The target was a type II toxin-antitoxin system VapC family toxin from Spirosomataceae, possibly one domain of the full protein.

Target sequence: MGKAYLIDTSAYSKYLSGLLLPDKLDLMAETVEMNPIISVITRIELLSWVAVVKEVEASVREFITVSSVLSLDEPVILQTIRLRRQYRSVKLPDAIIAATALVYDFTLLPTNDSDFQKIDGLNYQSLSK

Starting minibinder sequence: MKKLFREFLRLLSEARANGFTEESVDELESLAEELGKDDPELYNFLMENIEAAQKGEPPKTFR

The predicted pose of the binder on its target:
């Protein structure tokens, strides 16, 4: 059973902007081309942003279309509440994404490690280093 | 995503990491021309990305 990644919003936006280091960009490209998995929060955030050109807009919409988009169901909600009570500085969108990774036992792909590194039990593979 | 757009992003990442040469700028500009040949807005966006990267600045991808 291979490693399953949950793609964070910032990871995908930096991918589209060419801001990931070469080896991290390669990992992201491979992940995007295979069964990508995202939180519903990431779907909302990406579609809320206004792309400056149609190619970026099309890339975002295609990415969401081919992704497994995970809902905010009861297990994720309960885990989010638990994280927010235990880690008072973690913002709600990040808590939902972390909770999703924990509930599904996915490895998170973030670019903002400091927001997630304090969370015990969360597996992540940094795209910023 | 179009394969050429992915190739553009890969070359841009390499140039940001390793430094720009005349050859790397020429390659990036050639890709921008091909991707934007019937799409002037895309062409301008890609050329702006090359310029921003040469200055060490992030591109503007979203408003």
């Amino acid at each position: 059973m291979g490693k399953a990644y949950l793609i964070d919003t910032s990871a995908y936006s930096k991918y589209l902007s060419g801001l990931l280091l070469p080896d991290k960009l390669d990992l992201m490209a491979e992940t995007v081309e295979m069964n990508p998995i995202i939180s519903v929060i990431t779907r909302i955030e990406l579609l809320s942003w206004v792309a400056v050109v149609k190619e970026v807009e099309a890339s975002v919409r295609e990415f969401i279309t081919v992704s497994s988009v995970l809902s905010l169901d009861e297990p994720v909600i309960l885990q989010t509440i638990r994280l927010r009570r235990q880690y008072r500085s973690v913002k709600l969108p990040d808590a939902i994404i972390a909770a999703t990774a924990l509930v599904y036992d996915f490895t998170l792909l973030p670019t903002n490690d400091s927001d997630f590194q304090k969370i015990d039990g969360l597996n992540y593979q940094s795209l910023s280093k | 995503m179009k394969k050429l757009f992915r190739e553009f992003l890969r070359l841009l990442s390499e140039a940001r990491a390793n430094g720009f040469t005349e050859e790397s700028v020429d390659e990036l500009e050639s890709l921008a021309e091909e991707l934007g040949k019937d799409d002037p807005e895309l062409y301008n966006f890609l050329m702006e990305n090359i310029e921003a990267a040469q200055k060490g600045e992030p591109p503007k991808t979203f408003r």

Every structure here, and every binding verdict drawn from it, was computed rather than measured.

The first candidate swapped the binder's methionine 1 to tryptophan and arginine 16 to alanine. In the prediction, this made it far less sticky toward the target than the starting design, which remained the reference. Met1 had rested on the target's Tyr15, with a backbone hydrogen bond to Glu62, and Arg16 had covered the target's Leu19. No reliable pose emerged afterward. Either the bulky ring or the lost cover could have been responsible.

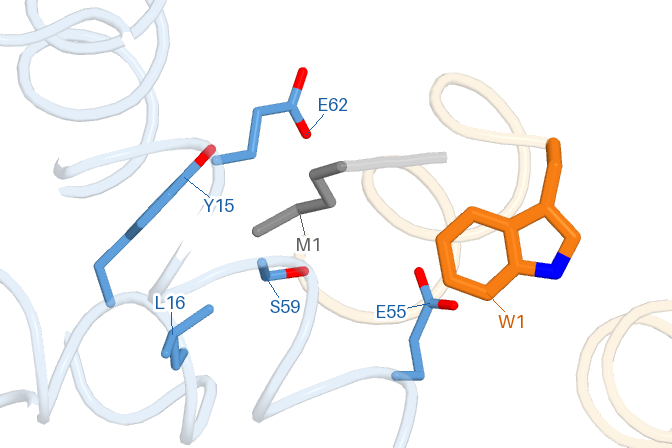
Methionine 1 to tryptophan, overlaid on the earlier pose near the target's Tyr15, Leu16 and Glu62, with the old side chain gray, the new one orange and target residues blue. Throughout, dashed lines are the polar contacts of just the one model drawn; some don't hold up in repeat predictions, and the text doesn't count them.

Swapping arginine 10 to threonine rendered the binder much less potent at predicted binding. Arg10, on the first helix, had lain against the target's Leu25, and the variant could not be placed with confidence. Arginine's long stem can serve as a hydrophobic surface. Threonine probably fell short of the leucine, and it is also a poorer helix former.

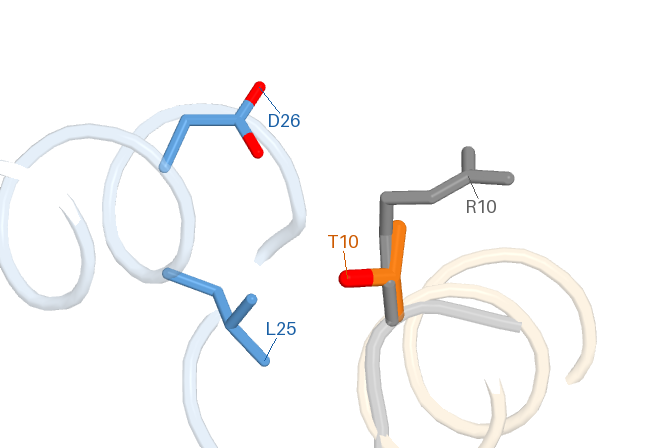
Arginine 10 to threonine, overlaid on the earlier pose beside the target's Leu25 and Asp26.

Predicted binding after swapping proline 59 to serine was far worse than that of the reference. Pro59, in the binder's tail, had sat against the target's Ser17 and Leu19, and the serine variant gave no dependable complex. Proline offers both a nonpolar ring and a stiff backbone, and either may have mattered.

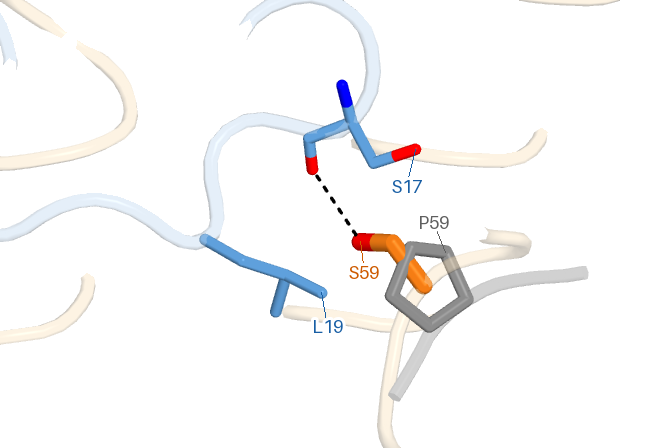
Proline 59 to serine, with the target's Ser17 and Leu19.

The next candidate changed phenylalanine 5 to tyrosine and leucine 9 to tyrosine, and was modelled as far less sticky. On the first helix, Phe5 had leaned on the target's Glu55 and Leu9 on its Leu16. The new pose was too uncertain to interpret. Added bulk and hydroxyl groups may have suited this face poorly, though neither swap was tested alone.

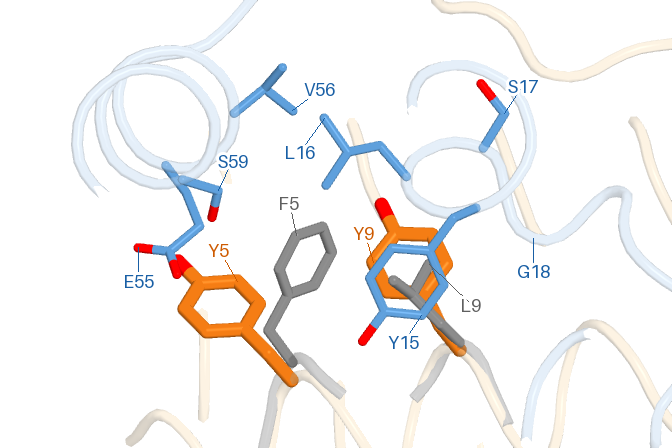
Phenylalanine 5 and leucine 9 to tyrosine, overlaid on the earlier pose near the target's Tyr15, Leu16 and Glu55.

Threonine 61 to leucine left the binder far less potent in the prediction. Thr61, in the tail, had hydrogen-bonded to the target's Ser17, touched Val56 and paired backbone to backbone with Val52. With leucine, no trustworthy pose was found. Leucine lacks a hydroxyl, is larger and branches farther from the backbone, so chemistry and shape had changed together.

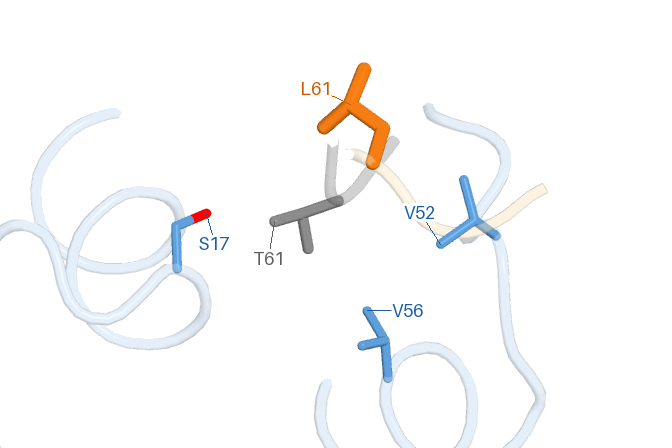
Threonine 61 to leucine, overlaid on the earlier pose with the target's Ser17, Val52 and Val56.

With leucine 11 swapped to alanine, computed binding was better than that of the reference, and this candidate took its place. Neither side chain made steady contact with the target, but neighboring Arg10 gained a salt bridge to the target's Asp26. The effect was presumably indirect, perhaps a small adjustment of the first helix. Ala11 was carried forward.

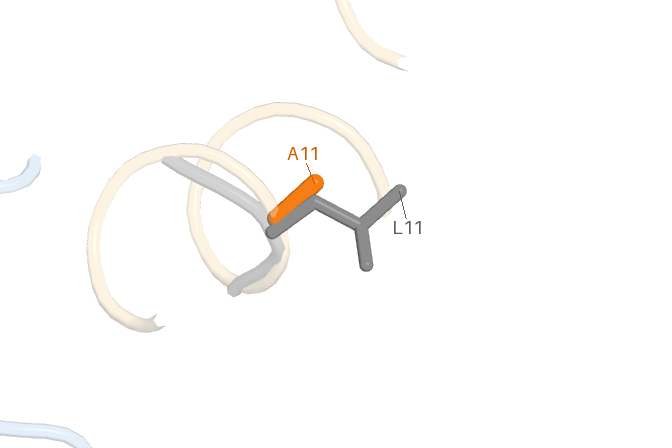
Leucine 11 to alanine, with no target residue close enough to be drawn.

In the model, threonine 61 to valine made the binder neither more nor less sticky, and the reference stayed. Valine gave up the hydrogen bond to the target's Ser17 but still touched Ser17 and Val56 and kept the backbone pairing with Val52. Valine has nearly threonine's shape, which suggested that a compact fit mattered more here than the hydroxyl.

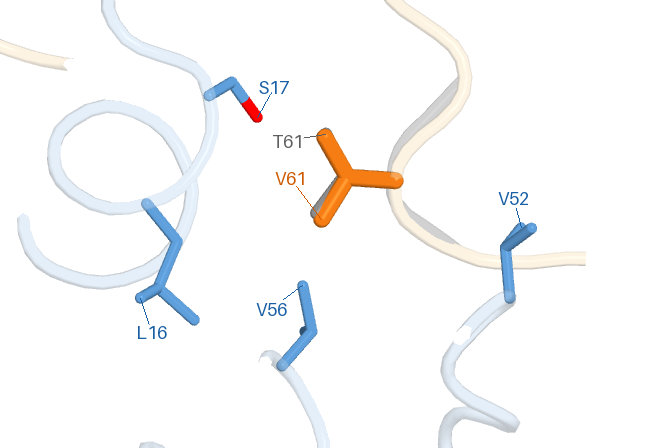
Threonine 61 to valine, with the target's Leu16, Ser17, Val52 and Val56.

Lysine 2 to serine, together with lysine 60 to proline, greatly reduced predicted potency. Position 2 traded its packing and salt bridge with the target's Glu55 for a hydrogen bond. In the tail, Lys60 had only grazed the target's Val52 and proline made no steady contact, but Thr61 lost both its hydrogen bonds and Pro59 left the target's Ser17. New contacts elsewhere, including Phe62 on the target's Leu16, did not compensate. Both the lost charge pair and the disturbed tail were plausible causes.

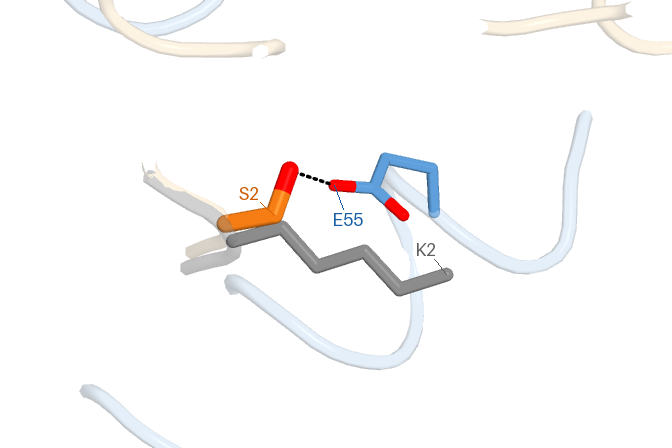
Lysine 2 to serine, with the target's Glu55.

After glutamate 27 to arginine and lysine 60 to proline, expected binding was far worse than the reference's. Position 27, on the second helix, had no steady target contact either way. Thr61 again lost its bonds to the target's Ser17 and Val52, and Phe5 left the target's Glu55. The repetition suggested that proline was constraining the tail awkwardly, although the charge reversal could also have contributed.

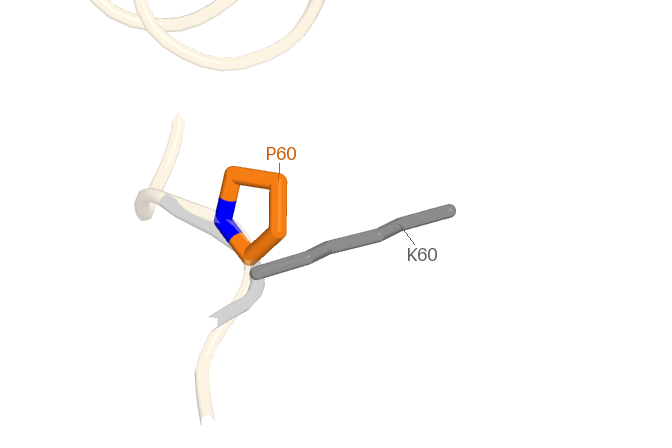
Lysine 60 to proline, with no target residue close enough to be drawn.

Another candidate paired leucine 42 to phenylalanine with lysine 60 to proline, and was predicted to be less sticky. On the third helix, Leu42 had touched the target's Glu55, and the larger ring reached Val53 as well. Met1 and Phe62 also gained contact with the target's Leu16. However, Phe5 left the target's Glu55, Thr61 left Val56 and Arg63 stopped packing against Val50. A looser tail may have outweighed the gains.

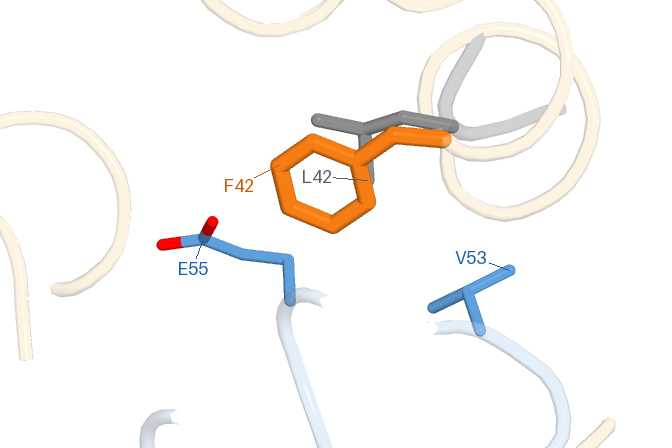
Leucine 42 to phenylalanine, with the target's Val53 and Glu55.

Lysine 2 to arginine with phenylalanine 45 to isoleucine rendered the binder less potent in the model. Arg2 stayed against the target's Glu55, but with a backbone hydrogen bond in place of the salt bridge. Phe45, on the third helix, had spanned the target's Val52, Val53 and Val56, while isoleucine reached only the first two. Thr61 picked up the target's Leu16. Reduced cover of the valines was a plausible cost, inseparable here from the lost salt bridge.

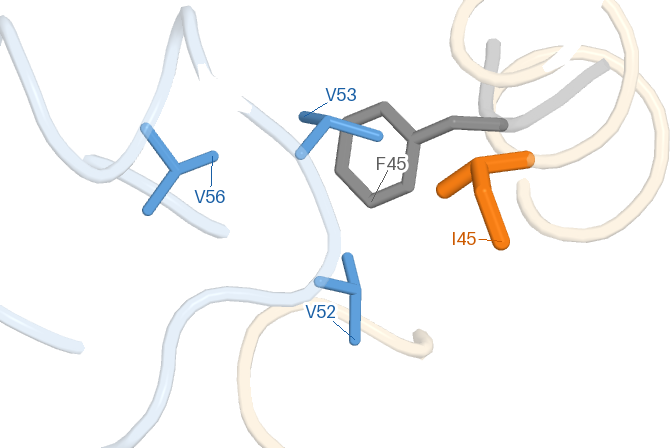
Phenylalanine 45 to isoleucine, with the target's Val52, Val53 and Val56.

Computed binding after leucine 42 to glutamate and threonine 61 to isoleucine fell far below that of the reference. Glu42 touched the target's Val53 but brought a negative charge close to its Glu55, where repulsion was likely. Ile61 lay against the target's Leu16 and Ser17, losing the Ser17 hydrogen bond, the Val56 contact and the Val52 backbone pairing. Arg63 also stopped packing on the target's Val50. Either swap could have done the damage.

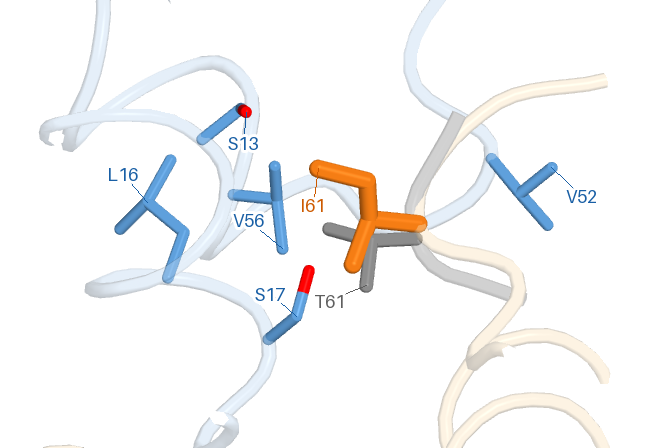
Threonine 61 to isoleucine, with the target's Leu16, Ser17, Val52 and Val56.

In the prediction, valine 25 to isoleucine with threonine 61 to leucine made the binder less sticky. Position 25, on the second helix, had no steady target contact before or after. This time Leu61 could be placed, touching the target's Leu16, Ser17 and Val56 and keeping the Val52 pairing, though not the Ser17 hydrogen bond. Valine had lost that bond at no apparent cost, so leucine's size or shape was a likelier problem, though Ile25 could not be excluded.

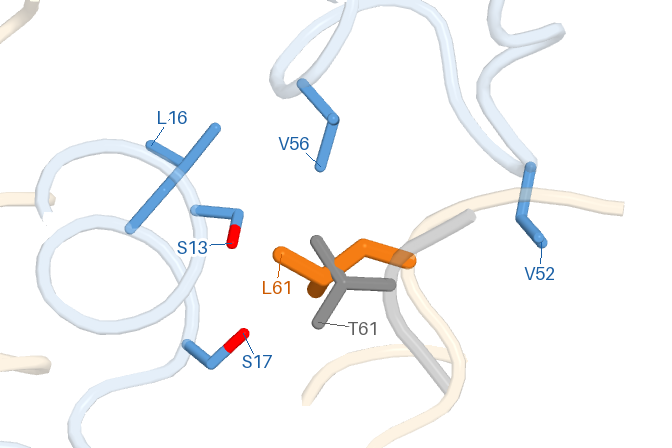
Threonine 61 to leucine, with the target's Leu16, Ser17, Val52 and Val56.

Phenylalanine 5 to isoleucine plus leucine 42 to tyrosine left the binder far less potent at modelled binding. Both original residues had pressed on the target's Glu55. Now the pose shifted, with Ile5 just brushing the target's Tyr15 and Tyr42 scarcely reaching Glu55 and Ser59. Met1 lost the target's Tyr15 and Glu62, and Lys2 no longer packed on Glu55. Arg6, Leu9 and Phe45 found new contacts, but altering both residues around Glu55 seemed to have unseated the binder.

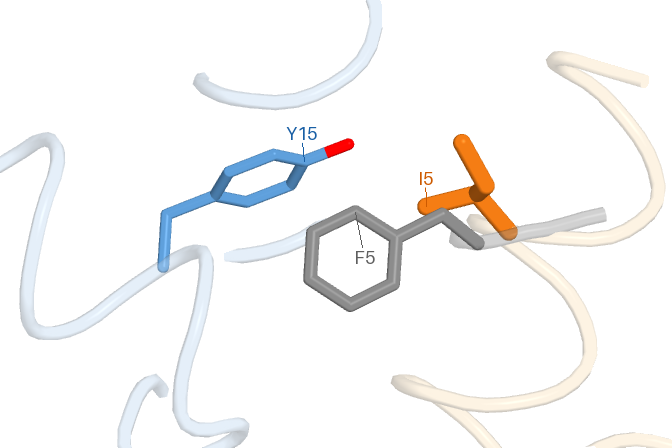
Phenylalanine 5 to isoleucine near the target's Tyr15, with the old binder overlaid on the new pose.

Predicted binding after methionine 1 to glutamate and phenylalanine 45 to asparagine was much worse than the reference's. Met1 had touched the target's Tyr15 and Ser59 and bonded to Glu62, while Phe45 had covered its three valines. No credible pose remained. Glutamate would have put like charge near Glu62, and small, polar asparagine was a poor match for valines, so both swaps were suspect.

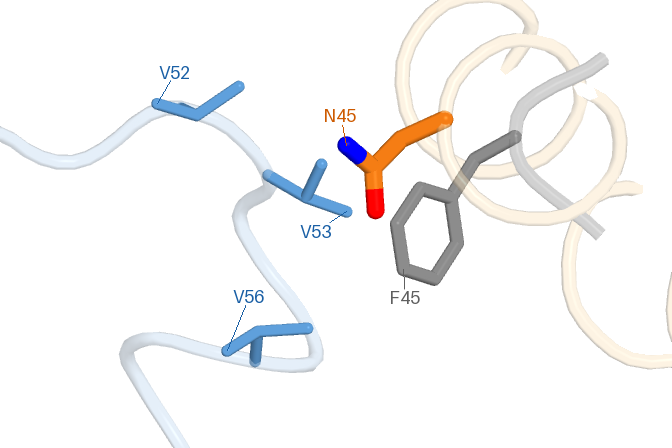
Phenylalanine 45 to asparagine, with the target's Val52, Val53 and Val56.

Leucine 42 to phenylalanine with proline 58 to alanine made the binder stickier in the prediction, and this candidate became the reference with both swaps. Phe42 again reached the target's Val53 as well as Glu55. Pro58 had made no steady contact, whereas Ala58 settled against the target's Leu19, perhaps because the tail was freer to adjust. Glu14 lost contact with the target's Pro22. Each swap added nonpolar contact, but neither could claim the gain alone.

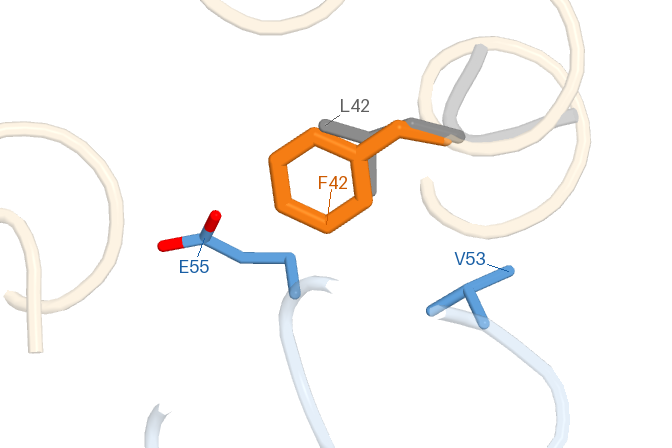
Leucine 42 to phenylalanine, with the target's Val53 and Glu55.

Swapping the binder's serine 13 to arginine sharply lowered its expected potency. This first-helix serine had hydrogen-bonded to the backbone of the target's Leu20, and the variant could not be positioned reliably. A serine reaching the target's backbone implies a close approach, which probably left too little room for arginine.

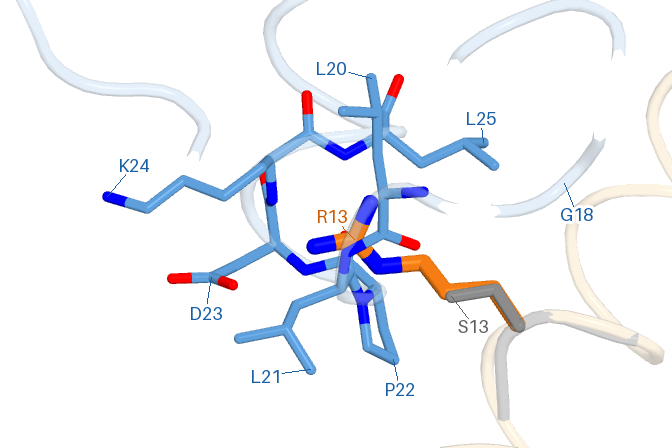
Serine 13 to arginine, overlaid on the earlier pose near the target's Leu20, Leu21 and Pro22.

With lysine 60 to proline and threonine 61 to valine, modelled binding was worse than that of the reference. Pro60 grazed the target's Val52 as lysine had. Val61 kept its packing and backbone pairing without the bond to the target's Ser17, and Arg63 lost a hydrogen bond to the backbone of the target's Ala51. Valine alone had been neutral on an earlier reference, making proline the likelier cause.

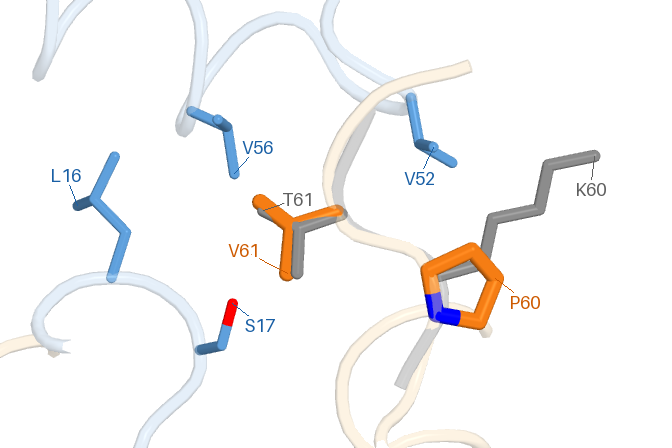
Lysine 60 to proline and threonine 61 to valine, with the target's Leu16, Ser17, Val52 and Val56.

The best design overall therefore carried leucine 11 to alanine, leucine 42 to phenylalanine and proline 58 to alanine. It had a confidently modelled interface and was predicted to bind far better than the start.

Final sequence: MKKLFREFLRALSEARANGFTEESVDELESLAEELGKDDPEFYNFLMENIEAAQKGEAPKTFR

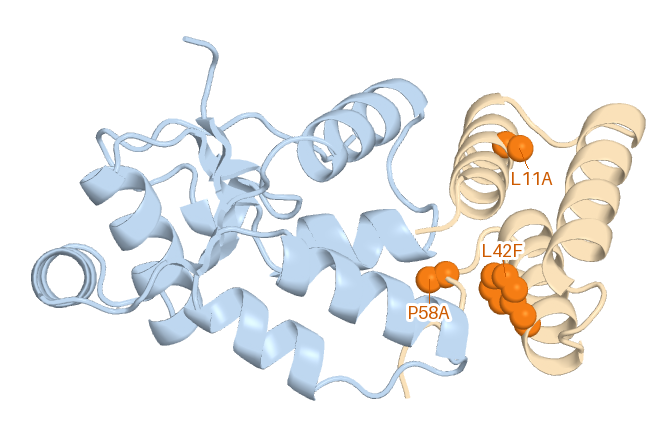
The whole final complex, with the target pale blue, the binder pale orange and the side chains that differ from the start as orange spheres.

Against this target, the predictions favored nonpolar cover for two patches. At the target's Val52, Val53 and Val56, that meant Phe45, with Phe42 reaching Val53 and Glu55 in the best design. At the target's Leu19, it meant Pro59, accompanied by Ala58 and Arg16. They also favored a tail lying close along the target, with compact threonine or valine at 61, Phe62 against the target's Trp49 and nearby valines, and backbone bonds from binder positions 61 and 63 to the target's Val52 and Val50.

Along the first helix and the residues before it, the favored design kept Met1, Phe5 and Leu9 for packing, Lys2 beside the target's Glu55, a small Ser13 against the target's backbone, and Arg6 and Arg10 paired with the target's Glu33 and Asp26. Alanine was preferred to leucine at 11, despite making no steady contact. The predictions argued most directly against threonine at 10, arginine at 13, serine at 59 and leucine at 61. On the weaker evidence of paired swaps, they also discouraged proline at 60, smaller or polar residues at 45, and negative charge near the target's Glu55 or Glu62.